The target is an SCP domain-containing protein from Cyanophyceae.

Target sequence: MAKLVNRYRANHDLPKIPLSKALTIVGNRHVRDLYKHDGLNGSLHSWSDAPYDAKNPDTYPAMWEAPQRLKTGYPGNGYENAYGASGFPVTPKGAFQAWKNSPPHNAVMLNEGIWANISWNALGIGIHKGFAVLWFGGESDPTGKPARES

Starting minibinder: ERLRVVRLRLTDADNRRQADAIFVWFIFEFLAAFGDDDDDDGDDDDSDSDGKATVVFDADGTIVVRLRESDAEELLRYLRRNPILRRFFRPIR

Here is the predicted structure of the unmutated complex.
Amino acid sequence: MAKLVNRYRANHDLPKIPLSKALTIVGNRHVRDLYKHDGLNGSLHSWSDAPYDAKNPDTYPAMWEAPQRLKTGYPGNGYENAYGASGFPVTPKGAFQAWKNSPPHNAVMLNEGIWANISWNALGIGIHKGFAVLWFGGESDPTGKPARES
Amino acid sequence: ERLRVVRLRLTDADNRRQADAIFVWFIFEFLAAFGDDDDDDGDDDDSDSDGKATVVFDADGTIVVRLRESDAEELLRYLRRNPILRRFFRPIR
Repeated sequence: MAKLVNRYRANHDLPKIPLSKALTIVGNRHVRDLYKHDGLNGSLHSWSDAPYDAKNPDTYPAMWEAPQRLKTGYPGNGYENAYGASGFPVTPKGAFQAWKNSPPHNAVMLNEGIWANISWNALGIGIHKGFAVLWFGGESDPTGKPARES
Repeated sequence: ERLRVVRLRLTDADNRRQADAIFVWFIFEFLAAFGDDDDDDGDDDDSDSDGKATVVFDADGTIVVRLRESDAEELLRYLRRNPILRRFFRPIR
């Protein structure tokens, strides 16, 4: 998944986003939490212990502060692209194509539109069963890179 | 539809990069919730769902948002209804 995103960015003359150990921990824990709780009724940015409601900005820290809440050592906020597929496992390619074909999610990956003046310096991934996530961060990850990228 | 400029001031930012991304995330969710697809002529396949919104961050802490006039009016109403958001981002003008 991360190679697909960074290849896509390179094809648009964008710098690759460094892989983040800390944000990958966040991604892996989130997809497992979603799986354990049946996708939280399609609320894919929610955690079982930290609900997220797109219509209530008071809930946005449930996503933004997940890296700190999980005590990963990441020094900044995280921002998520999420994908869920009913009834079958998600593939890295399938999730990537879904985000690419969704204008709001595509804009996050390519720093387009409202994201044009934002820089990403940390990229995390998670994929488990029917769920896949990308985690973007503006700060560099001082804890290092993940042991393996998938 | 005419584009309108909304100017806001960032009021509490120890980390500008993080504050800028927080604001852009807020605009992303605002457009998803209140920025309807273009409903001109009732075509189910709207021409552009995300519009042409832009966000620029000036060095003095001014945030300049350019978006459709109907979205700009809704954004200002939403900020008035959300005192917490107004504590981070105050309209100027």

All structures and outcomes here come from computational predictions of the binding interface, not from measurements.

## Variant 1: L31E

Given L31E, the variant is expected to bind less well than the incumbent, the best design so far, which here is the starting one. The binder's Leu31, on helix 1, only grazes target Ile114, and with glutamate there the binder cannot be placed reliably. A charge may be unwelcome beside that hydrophobic side chain. Leu31 stays.

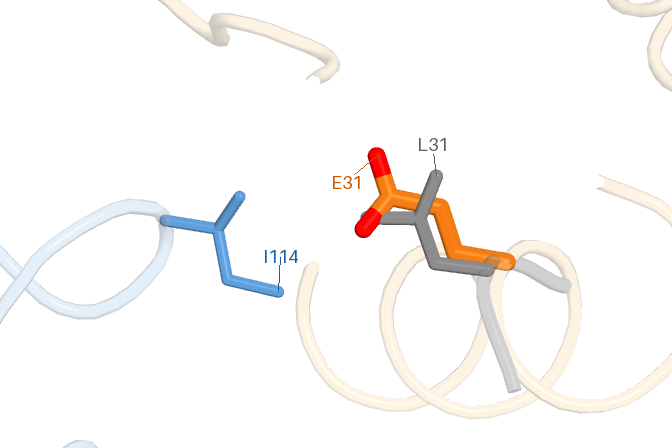
L31E beside target Ile114, with the old side chain in gray, the new one in orange and the target in blue. The close-ups each come from a single predicted structure, whose polar contacts are dashed; the description keeps to bonds found in a majority of the models.

## Variant 2: F28W/E29L

There is reason to expect that F28W/E29L makes binding much weaker. On the binder's helix 1, Phe28 rests against target Pro104 and Trp115, while Glu29 hydrogen-bonds to target Tyr52 and touches Ala54 and Tyr60. The variant has no dependable binding arrangement. Tryptophan may be too bulky, and leucine cannot make the hydrogen bond, but their effects cannot be separated. Both are dropped.

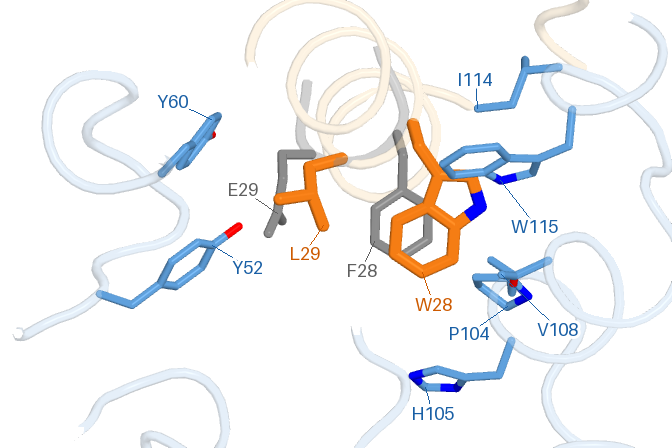
F28W/E29L laid onto the earlier design's pose, near target Tyr52, Tyr60, Pro104 and Trp115.

## Variant 3: Q18R

For Q18R, predicted affinity is about level with the incumbent's. Gln18, on the binder's helix 1, lies against target Asn77 and hydrogen-bonds to its backbone. Arginine keeps the packing but bonds to the backbone of target Pro75 instead, and binder Phe28 picks up target Ile114. Exchanging one backbone partner for another is plausibly an even trade. Gln18 stays.

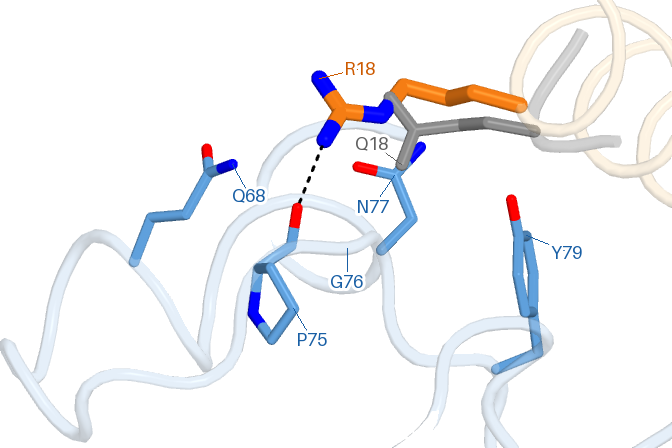
Q18R with target Pro75, Gly76, Asn77 and Tyr79.

## Variant 4: N15L/E29D

With N15L/E29D, the variant is expected to fall far short of the incumbent. The binder's loop residue Asn15 hydrogen-bonds to target Glu139, which a leucine side chain cannot do. Aspartate keeps the charge of binder Glu29 but is one carbon shorter, so it may not reach target Tyr52. No convincing complex emerges, and either mutation could be responsible. Neither is kept.

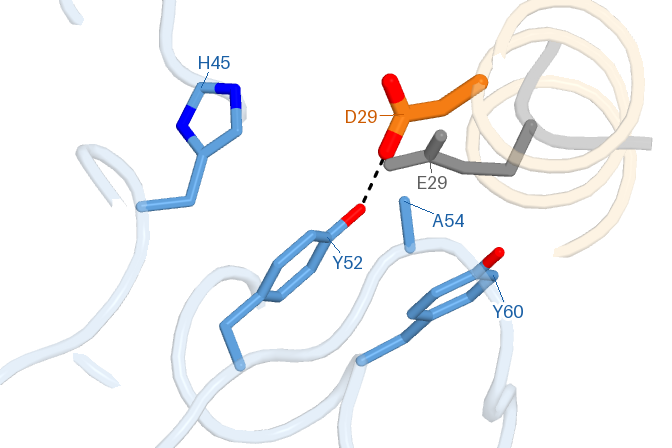
E29D with target His45, Tyr52, Ala54 and Tyr60.

## Variant 5: E29W

We can expect E29W to weaken binding greatly. This time binder Glu29 changes alone, and that is enough to leave the binder's placement uncertain. Tryptophan might seem a natural partner for target Tyr52 and Tyr60, but it replaces a slender hydrogen-bond acceptor with a large ring system. The site probably needs the acceptor and may lack room for the rings. Glu29 stays.

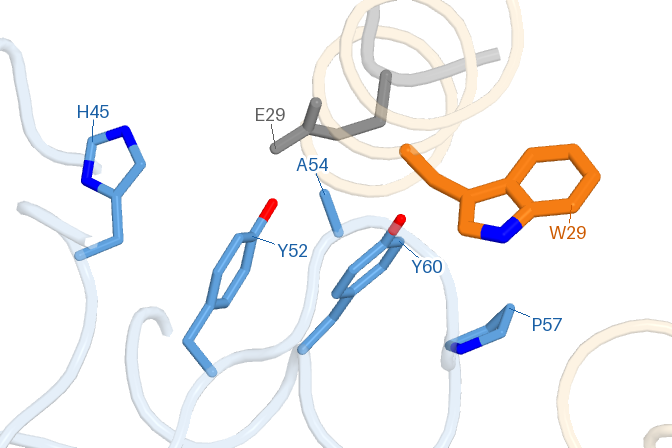
E29W among target Tyr52, Ala54, Pro57 and Tyr60.

## Variant 6: V56D/Y78R

With V56D/Y78R, predicted affinity goes down. In the binder, Val56 on strand 2 brushes target Asn117, and Tyr78 on helix 2 lies against target Pro57. The variant's own contacts are too uncertain to read. Aspartate generally suits a strand less well than valine, and arginine lacks a ring to set against proline, so either could contribute. Both are discarded.

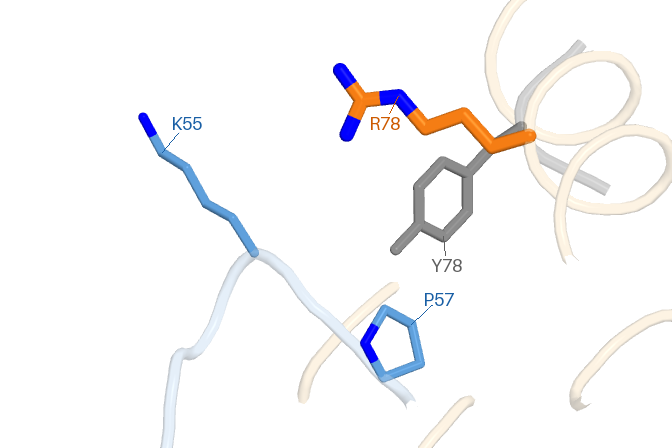
Y78R laid onto the earlier design's pose, beside target Lys55 and Pro57.

## Variant 7: P83R

Given P83R, the variant is expected to surpass the incumbent in binding the target. Neither proline nor arginine at this position in the binder's helix 3 makes a consistent target contact here. Elsewhere, binder Ala53 gains a backbone-to-backbone hydrogen bond with target Ile114. Removing a proline may let the helix settle differently, but the local contacts do not explain the gain. P83R is carried forward.

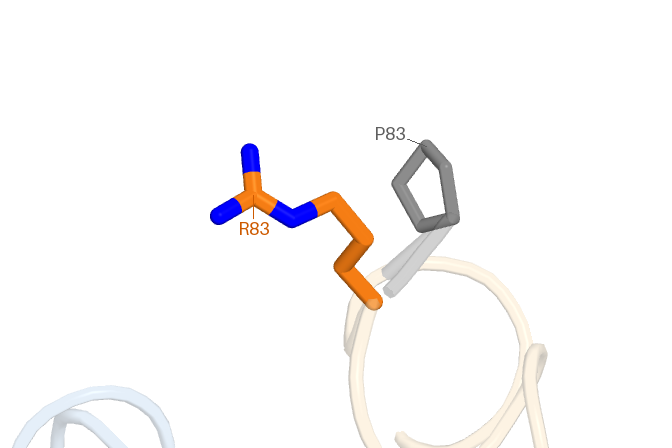
P83R, with no target residue close enough to be drawn.

## Variant 8: E29Q

There is reason to expect weaker binding from E29Q. Glutamine is nearly the same shape as binder Glu29 and can still hydrogen-bond, yet the defined fit against target Tyr52, Ala54 and Tyr60 gives way to an uncertain one. Together with the leucine, aspartate and tryptophan variants, this suggests that the site prefers a carboxylate, a strong acceptor, at glutamate's full reach. Glu29 is retained.

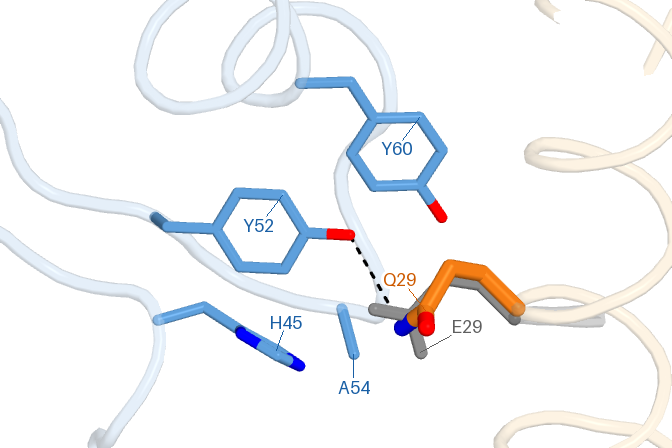
E29Q with target His45, Tyr52, Ala54 and Tyr60.

## Variant 9: A21M/F26H

For A21M/F26H, predicted affinity goes up. Both positions lie on the binder's helix 1. Ala21 touches only target Tyr79, whereas methionine also reaches Ile118, Trp120 and Gly138. His26 keeps phenylalanine's contacts with target Pro57, Tyr60 and Trp64, and binder Arg17 gains packing against target Glu139. Filling the space around position 21 is an appealing explanation, though neither mutation is tested alone. The pair enters the incumbent.

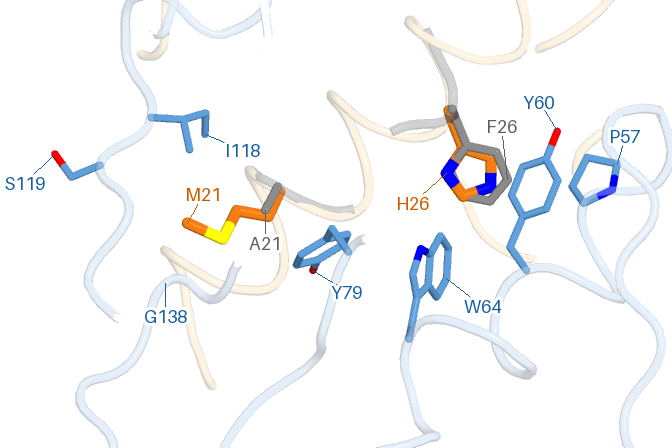
A21M/F26H with target Pro57, Tyr60, Trp64, Tyr79, Ile118 and Gly138.

## Variant 10: I27V/F28L

Given I27V/F28L, binding is expected to fall well below the incumbent's. On the binder's helix 1, Ile27 meets target Ile114, and Phe28 covers target Pro104, Ile114 and Trp115. Both replacements are hydrophobic but smaller, and leucine gives up the aromatic ring. The binder no longer docks in a trustworthy way, perhaps because this patch is left underfilled. Neither mutation is kept.

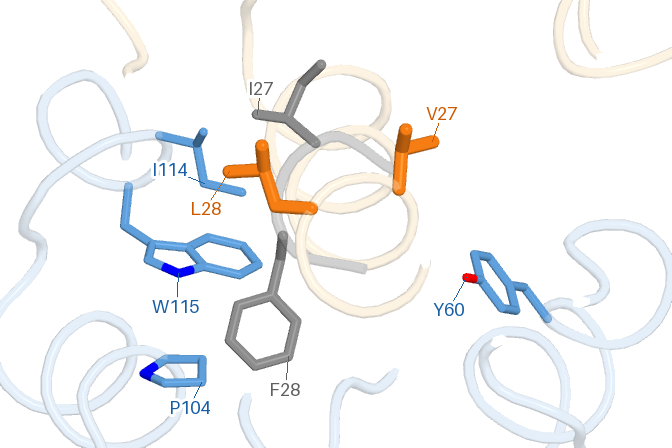
I27V/F28L with target Tyr60, Pro104, Ile114 and Trp115.

## Variant 11: M21E

We can expect M21E to strengthen binding. At binder position 21, glutamate keeps methionine's packing against target Tyr79 and Ile118, gives up that against Trp120 and Gly138, and adds a hydrogen bond to Tyr79. Binder Arg17 gains a hydrogen bond to the backbone of target Gly138 but loses its packing against Glu139, and binder Phe57 loses target Ile118. Well-placed polar bonds appear to outweigh the lost packing. Glu21 is carried forward.

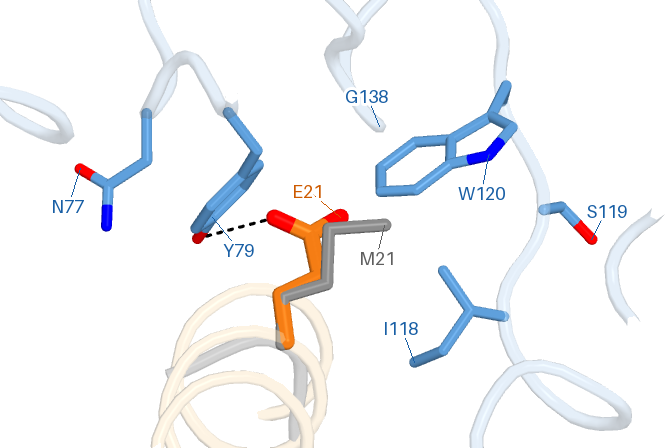
M21E with target Tyr79, Ile118, Trp120 and Gly138.

## Variant 12: H26Y/I84T

With H26Y/I84T, modelled affinity rises. In the current incumbent, binder His26 touches target Tyr60 and Trp64, and the larger tyrosine reaches Pro57 as well. On the binder's helix 3, Ile84 lies against target Pro61 and Trp64, whereas threonine only skims Asp58.

Elsewhere, binder Trp25 gains contact with target His45 and binder Phe57 recovers target Ile118, while a salt bridge that binder Arg83 has by now formed with target Asp58 disappears. Better aromatic packing may offset the losses, but the credit belongs to the pair, and both are kept.

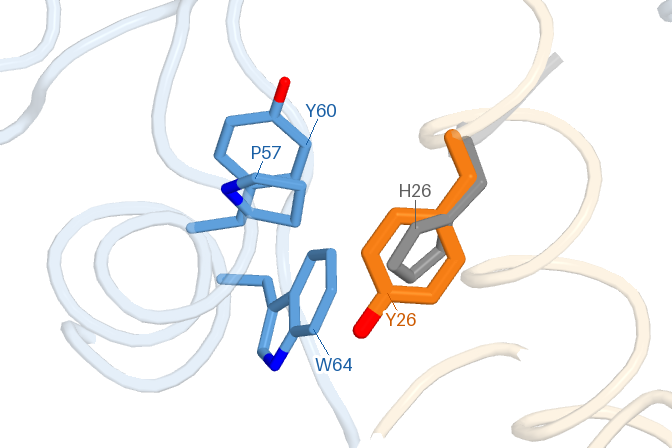
H26Y with target Pro57, Tyr60 and Trp64.

## Variant 13: E21R

Given E21R, the variant is expected to bind far more weakly than the incumbent. Binder Glu21 here hydrogen-bonds to target Tyr79 and the backbone of Gly138. Arginine makes neither bond, although it touches Tyr79, Ile118, Trp120 and Gly138, just as methionine does. Binder Arg17 also loses its hold on target Gly138, and binder Phe57 loses target Asn117. Beyond the missing bonds, a positive charge one helical turn from Arg17 may push that residue out of place. Glu21 stays.

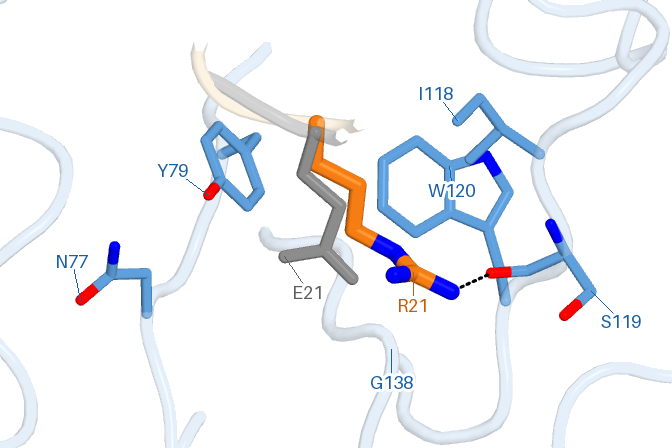
E21R with target Tyr79, Ile118, Trp120 and Gly138.

## Variant 14: G35I/D50L

There is reason to expect that G35I/D50L makes binding weaker. Gly35 and Asp50 sit in binder loops, with no lasting target contact. Ile35 makes none either, while Leu50 reaches target Pro104 and Ile114, so the contacts do not account for the loss. The loops may depend on glycine's flexibility or aspartate's polarity. Both mutations are dropped.

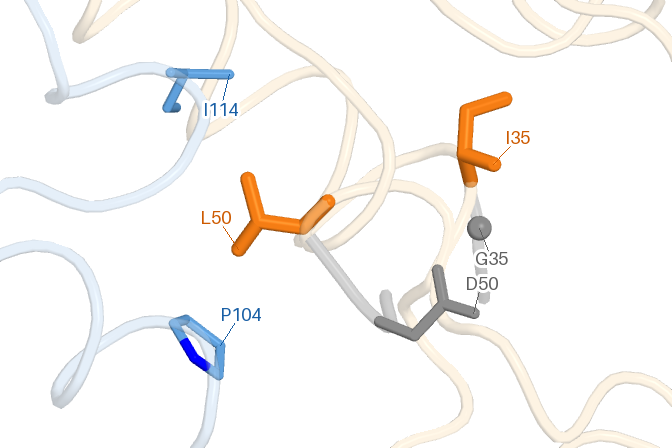
G35I/D50L with target Pro104 and Ile114, the old binder laid onto the new pose.

## Variant 15: F28Y/Y78F

For F28Y/Y78F, computed affinity is roughly unchanged. In this incumbent, binder Phe28 touches only target Pro104, and tyrosine extends to Ile114 and Trp115. At binder position 78, phenylalanine keeps tyrosine's contact with target Pro57. Each mutation preserves an aromatic ring, so both may be nearly neutral, or their effects may cancel. The incumbent stands.

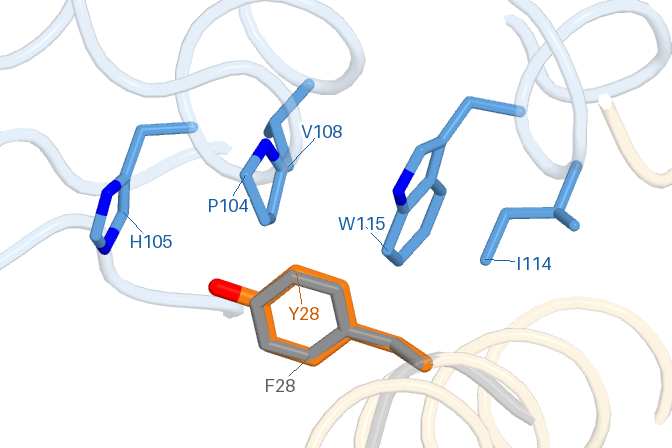
F28Y with target Pro104, His105, Val108, Ile114 and Trp115.

## Variant 16: T11L/F28Y

Given T11L/F28Y, the variant is expected to bind better than the incumbent. Binder Tyr28 again adds target Ile114 and Trp115 to phenylalanine's contact with Pro104. Position 11, in a binder loop, has no regular target partner as threonine or leucine. Because Tyr28 makes the same contacts in the previous variant, they cannot alone explain the difference: Leu11 may help indirectly, or Y78F may mask a benefit there. T11L and F28Y are both kept.

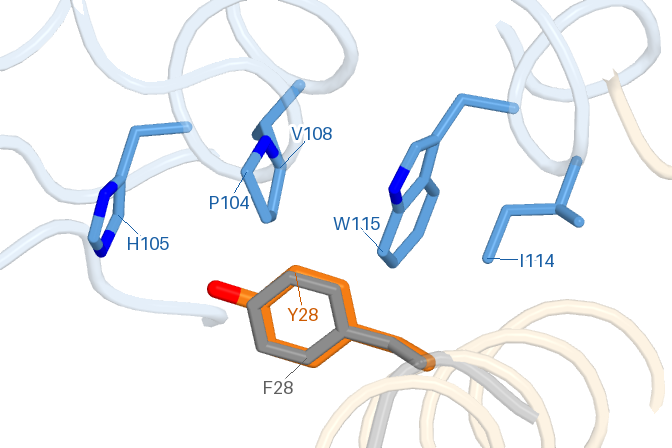
F28Y beside target Pro104, His105, Val108, Ile114 and Trp115.

## The resulting design

Variant 16 is the best overall, carrying T11L/A21E/F26Y/F28Y/P83R/I84T. It is predicted to bind far better than the starting design, and its interface is modelled with confidence.

Final sequence: ERLRVVRLRLLDADNRRQADEIFVWYIYEFLAAFGDDDDDDGDDDDSDSDGKATVVFDADGTIVVRLRESDAEELLRYLRRNRTLRRFFRPIR

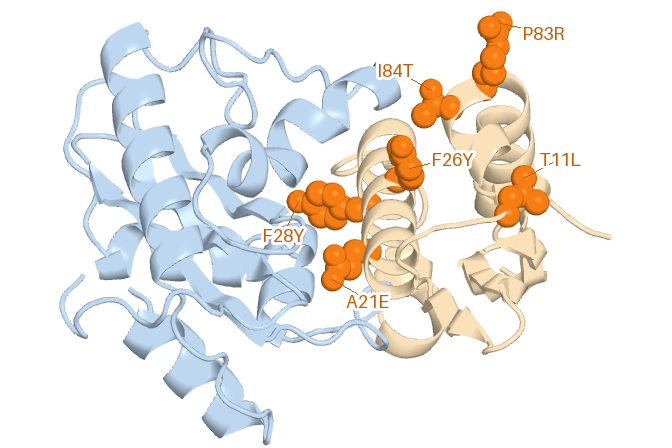
The whole final complex, with the target in pale blue, the binder in pale orange and side chains that differ from the start as orange spheres.

## What this target wants

The predictions favor a binder whose helix 1 presents an aromatic and hydrophobic face. At its center, Trp25 sits among target His45, Tyr60, Met63, Trp64, Tyr79 and Trp115 and hydrogen-bonds to Tyr52, with binder Ile22, Val24 and Ile27 packing nearby. Trp25 is never mutated, so its importance is inferred from contacts. Rings suit binder positions 26 and 28, both tyrosine in the best design, facing target Pro57, Tyr60 and Trp64 on one side and Pro104, Ile114 and Trp115 on the other.

Around that core, the predictions favor glutamates at binder positions 21 and 29, bonding to target Tyr79 and Tyr52 respectively. Binder Arg17 pairs with target Glu139, and binder Gln18 with target Asn77. Further support comes from binder Ala53, Val55 and Phe57 along target Ile114, Asn117 and Ile118, and from binder Thr84 and Leu85 at target Asp58 and Pro57.

In the binder, the predictions argue against replacing Glu29, even with glutamine, and against arginine at 21 or glutamate at 31. Paired mutations also caution against shrinking positions 27 and 28 together or putting charges at both 56 and 78. Extra packing alone does not ensure better predicted binding, especially when it costs a well-placed hydrogen bond.